Our target is small ubiquitin-related modifier 3-like, a SUMO-family protein from the aphid genus Rhopalosiphum. The site we are looking at is largely helical, with a short loop and some strand surface alongside.

Here is the target sequence: MENILNWRHILRSLRNKKVPSEQITLKVLGQDNRVMQFKIGKITQLSKMMSAYCENTGIAYNSVRFRFDGQPVNTIDTPASLKLKEGDIIEVFQQQTGG

And here is the starting binder, an antibody Fv: VH: DVQLQESGPSLVKPSQTLSLTCSVTGDSVSEGVWSWIRKFPGNRLEYMGYVNYSGSTYYNPSLKSRISITRDTSKNQYYLDLNSVTTEDTATYYCANFTGVYWGQGTLVTVSA VL: DIVLTQSPATLSVTPGNSVSLSCRASQSVRFLLHWYQQKSHESPRLLIKYADTRMSGIPSRFRGRGRGTRFRLSINSVETEDFGMYFCQQGYSLPKTFGGGTKLEIK

This is the structural model for those sequences.
């Protein structure tokens, strides 16, 4: 199993103004084989999770791309729009690698 | 719970190396991303760089090869070394986590002959 | 580097009145624009993260808005403890950069 960073701090940093009634846990897998978990509302834009990942790893947001099942994750995508399920993995790649 | 505190000399002579320590309590330096930021006279803030949980670093290109940021996980500290200082390096130096939630109190370093 | 331009440089206000501070980025930073308050002899205090998200303990009179290149921080009914410097900061690219600040002072 991949190492899990201290995700409690990461979850607190995603502070939502509204607490969605339906949430799922997603895993973000970095190229360093570390996994970070996020609990996110099904209608919350994934860009918030992606920016929180960057902030907690020191990565510039514009230096990476995020993919789910080979497809790019766009700024307007939500867990609902991509039909994500509990425990699904989103992968992070360097922008220059092409993926 | 998380507290950061800078320590080091308040006066450094030109051409010398400015060396500062950030002591962290309430969190582990081996986890997270830990930054140095400075504020010049006149209220200009400059992000200097970080050391992360794997020991990897980022340095602002504006500091070129003058900067080094290191850590000692057994002491729960991280450090700033800025080589070949001039009077233009006079500033208040802060340690902070990368998210900007936790900051040290700041330490004024004056570079003067 | 992404340049952040804050205006006005100084804003004089009578307590109880409302103000709005501007931050403009030289290129899009999407929603990755954050606001700090710094009072004399204190460290910066993170007020708003991700353009519009208030940090824990920040009064509701502080409100952020904006996306892309134009952002504003509003303070409704300024209180005496609100006087000081305000900085915007972008987290979209490295290095992180700060605006030049707006000084909020008593009129």
């Amino acid at each position: 199993m991949e190492n899990i960073l201290n995700w409690r701090h990461i979850l607190r940093s995603l502070r939502n103004k509204k607490v969605p009634s339906e949430q799922i846990t997603l895993k973000v897998l970095g190229q360093d084989n570390r996994v970070m978990q996020f609990k996110i509302g099904k209608i919350t834009q994934l860009s918030k999770m992606m920016s929180a990942y960057c902030e907690n790893t020191g990565i510039a947001y514009n230096s990476v791309r995020f993919r789910f099942d080979g497809q790019p994750v766009n700024t307007i995508d939500t867990p609902a729009s991509l039909k994500l399920k509990e425990g699904d993995i989103i992968e992070v790649f360097q922008q220059q690698t092409g993926g | 719970d998380v507290q950061l505190q800078e320590s080091g000399p308040s006066l450094v002579k030109p051409s010398q190396t400015l060396s500062l320590t950030c002591s962290v309590t309430g969190d582990s330096v081996s986890e997270g991303v830990w930054s140095w930021i400075r504020k010049f006279p006149g209220n200009r803030l400059e992000y200097m760089g970080y050391v992360n949980y794997s020991g990897s670093t980022y340095y602002n290109p504006s500091l070129k090869s003058r900067i080094s940021i290191t850590r000692d996980t057994s002491k729960n500290q991280y450090y700033l070394d800025l080589n070949s200082v001039t009077t233009e390096d006079t500033a208040t130096y802060y340690c902070a986590n990368f998210t900007g939630v936790y900051w040290g109190q700041g330490t004024l370093v004056t570079v003067s002959a | 580097d992404i340049v952040l331009t804050q205006s006005p440089a100084t804003l004089s206000v009578t307590p109880g009145n409302s103000v709005s501070l501007s931050c403009r980025a030289s290129q899009s930073v999407r929603f990755l624009l954050h606001w700090y308050q710094q009072k004399s002899h204190e460290s910066p205090r993170l007020l708003i993260k991700y353009a519009d998200t208030r940090m824990s303990g920040i009064p509701s009179r502080f409100r952020g808005r904006g996306r892309g290149t134009r952002f504003r921080l509003s303070i409704n009914s300024v209180e005496t403890e609100d006087f000081g410097m305000y900085f915007c900061q972008q987290g979209y690219s490295l290095p992180k950069t700060f605006g030049g600040g707006t000084k909020l002072e008593i009129k």

Every structure and binding outcome that follows is a computer prediction, and nothing has been measured in an assay. Numbering runs sequentially along each chain, with no antibody scheme. A script chooses the substitutions, and each round is compared with the best design so far, the parent sequence.

At the outset, VH Val33, Tyr50 and Tyr53 gather around target Thr57 and Gly58. Target Glu55 lies against VH Phe98, VH Thr99 and VL Tyr50, and forms a salt bridge with VL Lys49. VL Phe31 and Leu32 cover target Ser51, while VL Tyr92 pairs its backbone with target Tyr61 and Asn62.

Round one brings VH p.Gly32Asp/VL p.Leu94Glu, and the predicted verdict is destabilizing for binding. In the parent sequence, VH Gly32 has no steady contact and VL Leu94 rests on target Ala60. The variant cannot be placed on the target with confidence. A carboxylate is plausibly a poor partner for alanine's methyl group, but either substitution could be responsible.

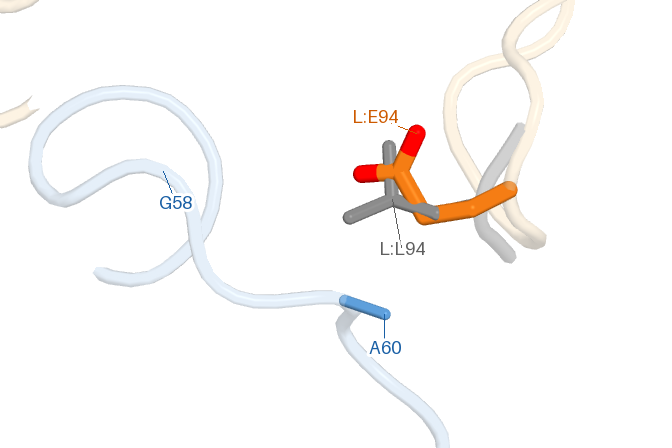
VL p.Leu94Glu is shown near target Gly58 and Ala60, with the old side chain gray, the new one orange and the target's residues blue. These views use one predicted model apiece and draw its polar contacts as dashes; some don't hold up in repeat predictions, and the text doesn't count them.

According to the structural model, VH p.Thr99Ser/p.Val101Gly greatly increases binding to the target. In the third loop of VH, Thr99 lies against target Glu55, whereas Ser99 hydrogen-bonds to target Asn56. VH position 101 has no steady contact before or after.

Around them, the interface rearranges. VH Val33 reaches target Asn56, VH Asn52 bonds to the backbone of target Thr57, and VH Phe98 lets go of target Glu55 and Gly58. The salt bridge to Glu55 passes from VL Lys49 to VL Lys96. Removing two beta-branched side chains may let the loop settle more comfortably, though we cannot divide the credit. Both substitutions enter the parent sequence.

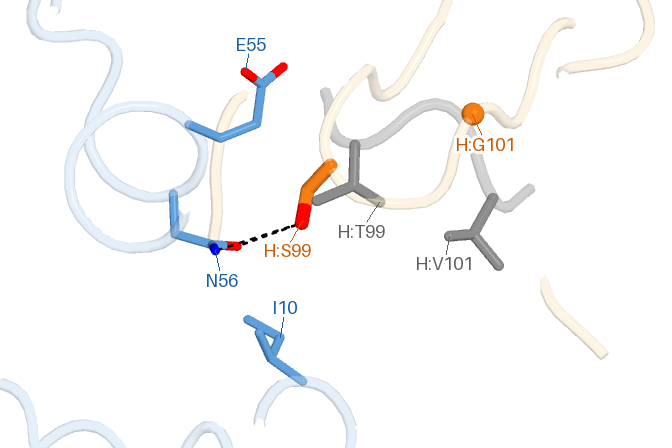
VH p.Thr99Ser/p.Val101Gly is shown with target Ile10, Glu55 and Asn56.

The predicted outcome of VH p.Tyr53His for engagement of the target is a loss. This tyrosine, in the second VH loop, now lies across target Leu5, Arg34 and Thr57. Histidine keeps the latter two and adds a hydrogen bond to Arg34, but gives up Leu5. The broader ring may be worth more than the added bond, and tyrosine stays.

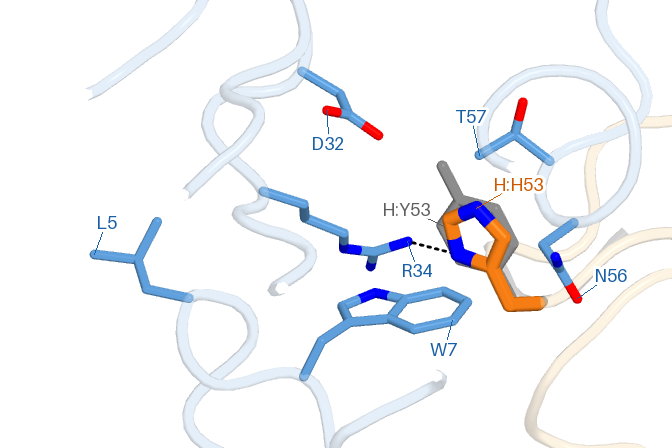
VH p.Tyr53His is shown among target residues including Leu5, Arg34 and Thr57.

As for VH p.Ser99Asn/VL p.Leu94Arg, the binder is expected to end up binding far worse. The replaced residues supply the hydrogen bond to target Asn56 and the contact with target Ala60, and no reliable complex emerges without them. Both newcomers are longer, so crowding at either position is a reasonable guess.

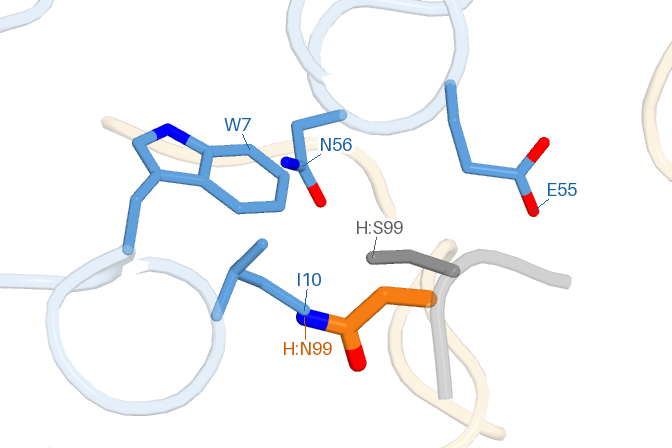
VH p.Ser99Asn is shown with target Trp7, Ile10, Glu55 and Asn56.

Predicted affinity for the VH p.Gly32Ser variant goes down sharply. This first-loop glycine only grazes target Asn56, yet with serine the model finds no convincing placement. Here a single substitution is responsible. Glycine may be needed because space is tight, or because it allows a backbone shape that other residues resist.

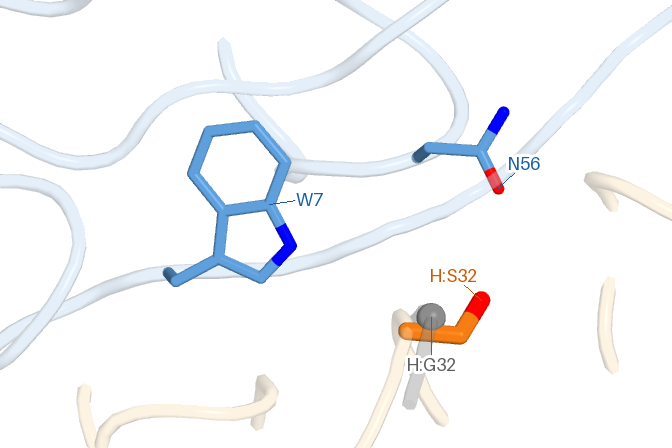
VH p.Gly32Ser appears beside target Trp7 and Asn56.

In the modelled complex, VH p.Tyr50Asn/p.Ser99Lys is a strongly affinity-reducing change. VH Tyr50 covers target Gly58 and bonds to its backbone, while VH Ser99 bonds to target Asn56. The variant's position is too uncertain to read contacts from. It may suffer from losing the ring, from fitting a long lysine into a small space, or both.

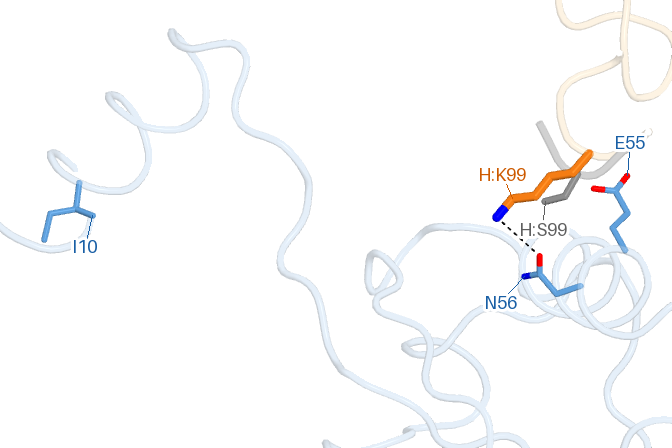
VH p.Ser99Lys is drawn with target Ile10, Glu55 and Asn56.

Round seven brings VH p.Tyr58Thr, and the computed verdict is strongly destabilizing for binding. This second-loop tyrosine has no persistent target contact, and the threonine variant has no dependable docking, so the contacts do not explain the result. Perhaps the ring supports the antibody's own structure.

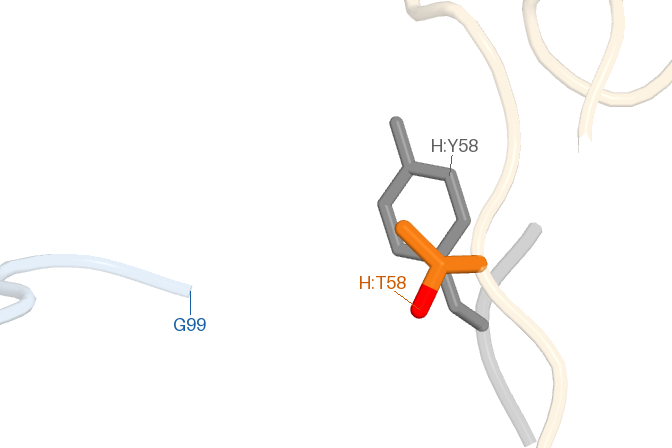
VH p.Tyr58Thr is shown with target Gly99.

According to the model, VH p.Asn52Thr greatly decreases binding. Asparagine hydrogen-bonds to the backbone of target Thr57, which the replacement only brushes. Target Glu55 also exchanges VL Lys96 for VL Lys49 and Tyr50. A likely reading is that the amide reaches a backbone partner that threonine's shorter, branched side chain cannot.

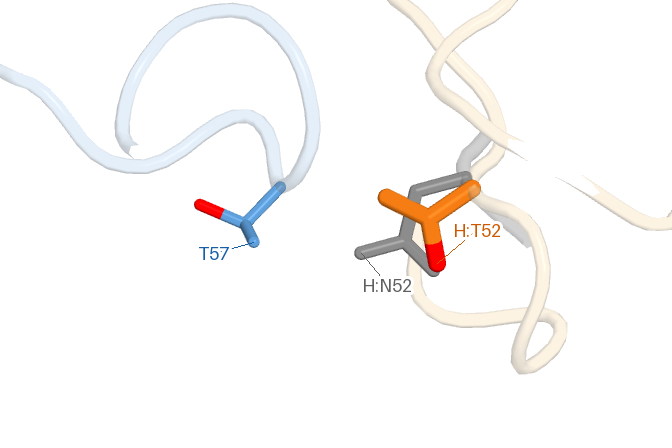
VH p.Asn52Thr appears next to target Thr57.

The predicted outcome of VL p.Arg30Ser is an improvement. This arginine, in the first VL loop, skims target Tyr61 and Thr75, and serine makes no lasting contact. Shedding a long, charged side chain with little to do may help, but the contacts offer no clear explanation. Target Glu55 switches from VL Lys96 to VL Lys49 and Tyr50, just as in the previous round, so that switch alone cannot decide the outcome. VL Ser30 joins the parent sequence.

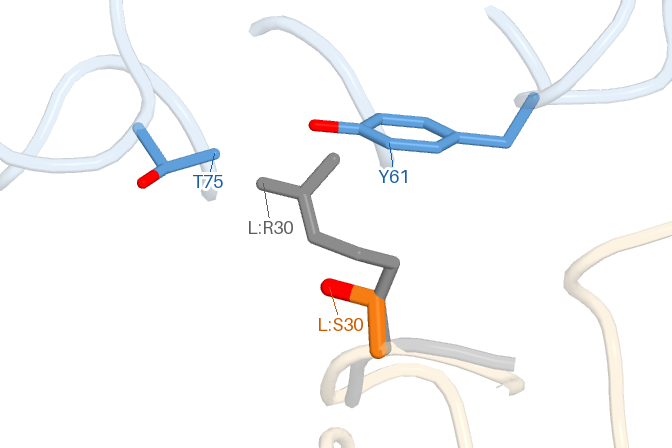
VL p.Arg30Ser is shown with target Tyr61 and Thr75.

As for VH p.Tyr50Arg/p.Tyr102Arg, the binder is predicted to bind worse. VH Arg50 keeps tyrosine's packing and backbone hydrogen bond at target Gly58, and VH position 102 has no steady contact either way. The contacts leave the loss unexplained, although two added positive charges could carry a cost.

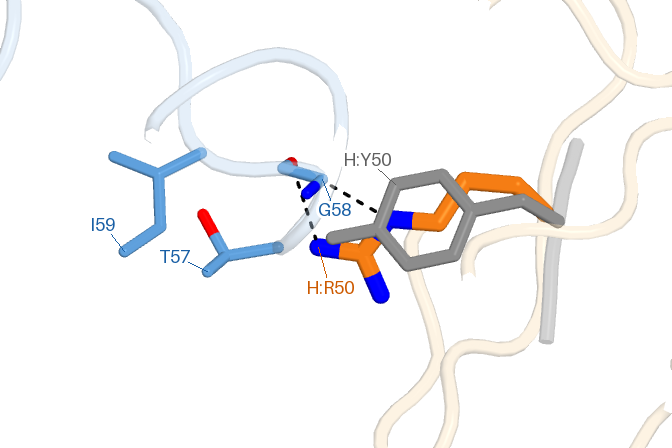
VH p.Tyr50Arg is drawn with target Thr57, Gly58 and Ile59.

Predicted affinity for VH p.Tyr53Asp goes down. Aspartate forms a salt bridge with target Arg34, but the ring's packing against target Arg34 and Thr57 disappears, and the binder shifts. As with histidine, a new polar interaction seems not to repay the loss of tyrosine's surface.

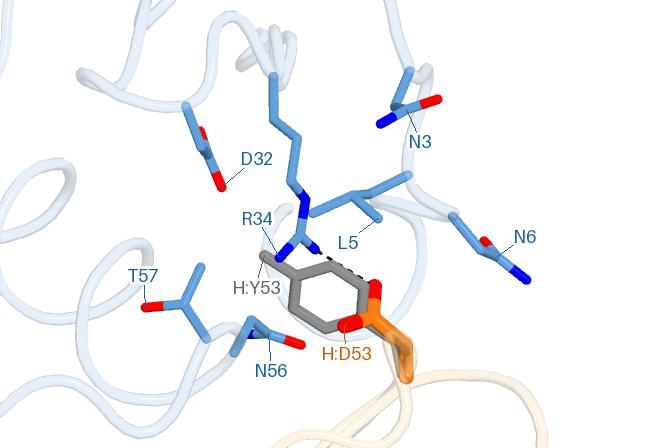
VH p.Tyr53Asp is shown among target residues including Asp32, Arg34 and Thr57.

In the modelled complex, VL p.Lys49Ser/p.Tyr50Arg is an affinity-enhancing change. Framework residue VL Lys49 gives up its salt bridge to target Glu55, and serine makes no steady contact. Next door, in the second loop, VL Tyr50 hydrogen-bonds to target Ser51 and Glu55, whereas Arg50 lies against target Lys48. Like-charged residues can touch this way because both have long hydrocarbon stems.

Elsewhere, VL Lys96 regains the bridge to target Glu55, VH Ser99 now rests against that glutamate, and VL Arg67 hydrogen-bonds to target Thr75. The gain may come from this wider rearrangement. Both substitutions go forward into the parent sequence.

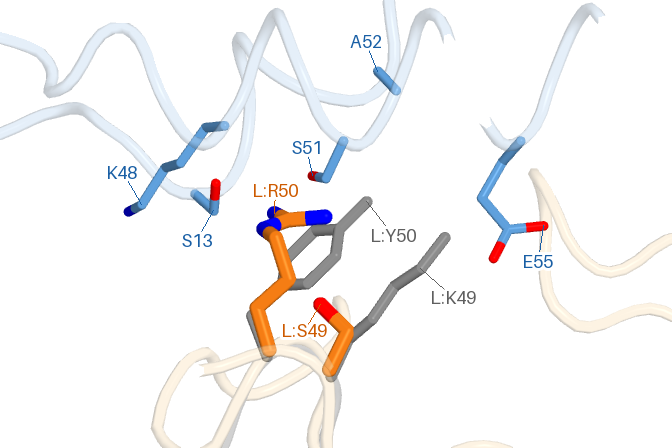
VL p.Lys49Ser/p.Tyr50Arg is shown with target residues including Lys48, Ser51 and Glu55.

Round thirteen brings VH p.Ser54Thr/VL p.Tyr92Asp, and the predicted verdict is destabilizing for binding. VH Thr54 turns a glancing contact with target Arg34 into a firmer one. In the third VL loop, Asp92 keeps the backbone bonds to target Tyr61 and Asn62, and VL Ser93 gains a bond to Asn62. However, position 92 no longer packs against Tyr61. That may outweigh the gains, though the substitutions are not tested separately.

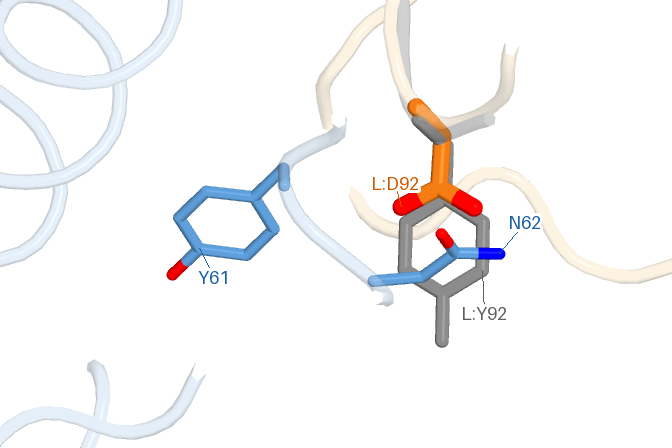
VL p.Tyr92Asp appears beside target Tyr61 and Asn62.

According to the model, VH p.Tyr53Ile/p.Tyr102Asn severely decreases binding. In the parent sequence, VH Tyr53 spans target Arg34 and Thr57, and VH Tyr102 just reaches target His9. With both rings gone, there is no trustworthy complex to inspect. Earlier rounds make position 53 a suspect, but position 102 may contribute.

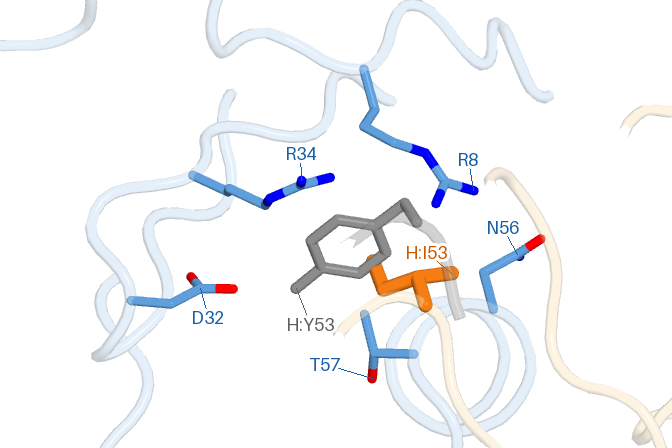
VH p.Tyr53Ile is drawn with target residues including Arg8, Arg34 and Thr57.

The computed outcome of VL p.Phe31Tyr for engagement of the target is a loss. Phenylalanine sits against target Ser47, Ser51 and Tyr61. Tyrosine hydrogen-bonds to both the side chain and backbone of Ser47, but leaves the other two. Satisfying its hydroxyl may draw the ring out of a better seat.

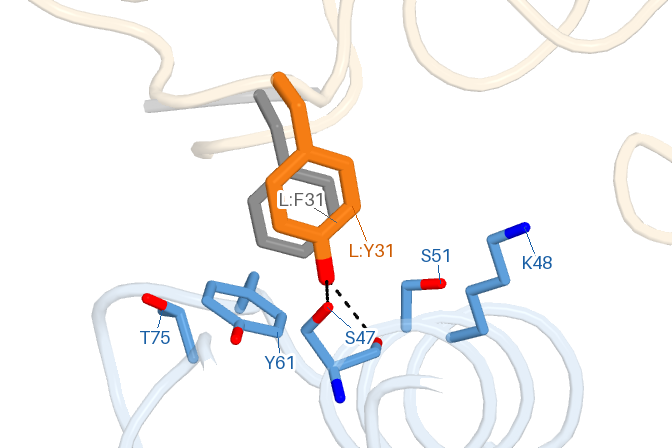
VL p.Phe31Tyr is shown among target residues including Ser47, Ser51 and Tyr61.

As for VH p.Ser99Thr/p.Tyr102Asn, the binder is expected to bind worse. The restored threonine touches target Glu55 as serine does, while VH Asn102 loses the faint contact with target His9. VH Phe98 returns to target Glu55 and Gly58, and VL Arg50 bonds to target Ser51, but the VL Lys96 salt bridge and VL Arg67 hydrogen bond vanish. This partly reverses round two, suggesting that threonine's extra methyl matters, though the second substitution clouds the comparison.

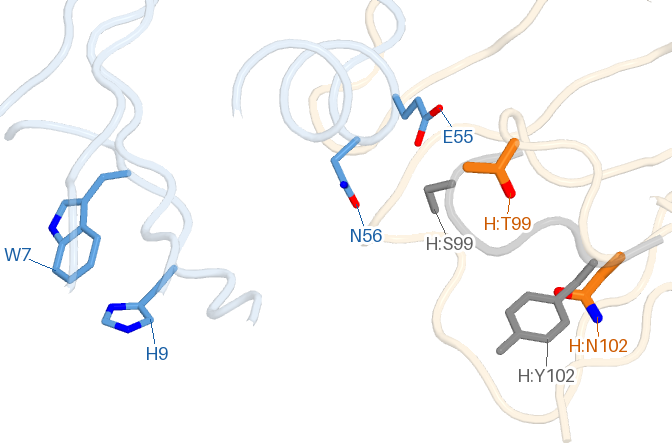
VH p.Ser99Thr/p.Tyr102Asn is shown with target Trp7, His9, Glu55 and Asn56.

Predicted affinity for VH p.Tyr53Ile/VL p.Tyr92Ile falls steeply. VL Ile92 preserves both the packing and the backbone bonds at target Tyr61 and Asn62. VH Ile53 abandons target Arg34 and Thr57 for target Arg8. The contacts point toward VH position 53, without proving the VL substitution harmless.

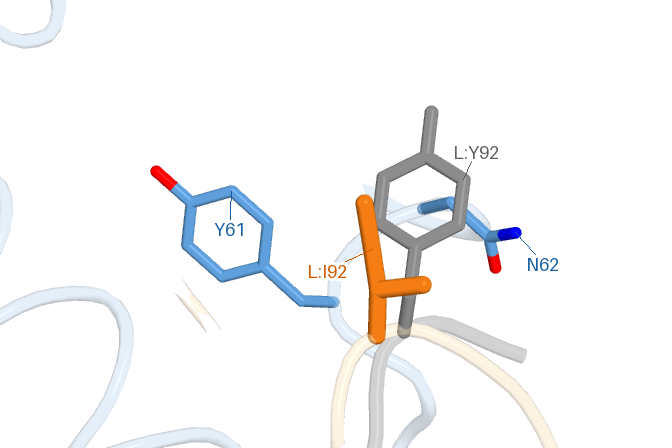
VL p.Tyr92Ile is drawn with target Tyr61 and Asn62.

In the modelled complex, VL p.Leu32Gln/p.Leu94Phe is a strongly affinity-reducing change. VL Gln32 stays against target Tyr61 and adds a hydrogen bond to target Ser51. VL Phe94 keeps target Ala60 and extends to target Gly58. These added contacts do not explain the drop, which might reflect a partly buried amide or a crowded ring.

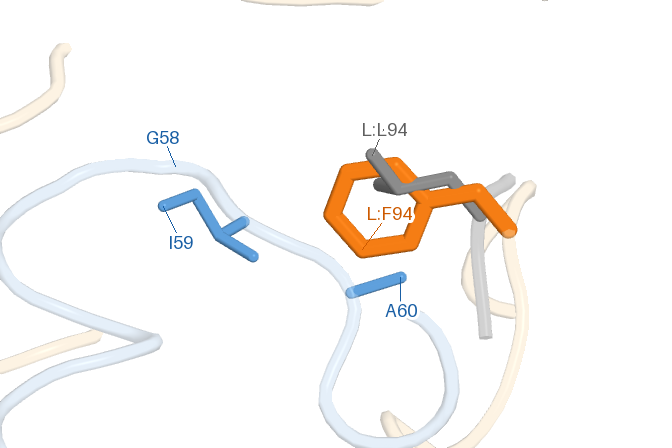
VL p.Leu94Phe appears with target Gly58, Ile59 and Ala60.

The best design is therefore the parent sequence from round twelve, carrying VH p.Thr99Ser/p.Val101Gly and VL p.Arg30Ser/p.Lys49Ser/p.Tyr50Arg. It is predicted to bind far better than the starting antibody, and its interface is modelled with confidence.

Here is its sequence: VH: DVQLQESGPSLVKPSQTLSLTCSVTGDSVSEGVWSWIRKFPGNRLEYMGYVNYSGSTYYNPSLKSRISITRDTSKNQYYLDLNSVTTEDTATYYCANFSGGYWGQGTLVTVSA VL: DIVLTQSPATLSVTPGNSVSLSCRASQSVSFLLHWYQQKSHESPRLLISRADTRMSGIPSRFRGRGRGTRFRLSINSVETEDFGMYFCQQGYSLPKTFGGGTKLEIK

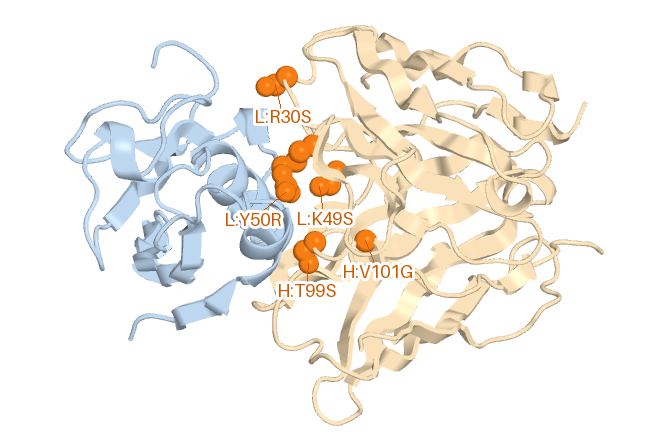
The whole final complex is shown with the target pale blue, the binder pale orange and the side chains that differ from the start as orange spheres.

So what does this target want? Around target Asn56 to Gly58, the predictions favor a close fit from VH: glycine at 32, valine at 33, and Tyr50 and Asn52 bonding to the target's backbone. They favor tyrosine at VH 53, against target Arg34 and Thr57, and the small pair of VH Ser99 and Gly101, with VL Lys96 meeting the charge of target Glu55.

On the VL side, the favored design covers target Ala60 and Tyr61 with the hydrophobic surfaces of Phe31, Leu32, Tyr92 and Leu94, and pairs the backbone of position 92 with target Tyr61 and Asn62. It has serine at VL 30, and VL Ser49 together with Arg50.

The predictions argue against enlarging VH 32, replacing VH Tyr58 with threonine and, less certainly, adding bulk at VH 99 or charge at VL 94. Above all, they discourage trading a well-seated aromatic ring for an extra hydrogen bond or salt bridge.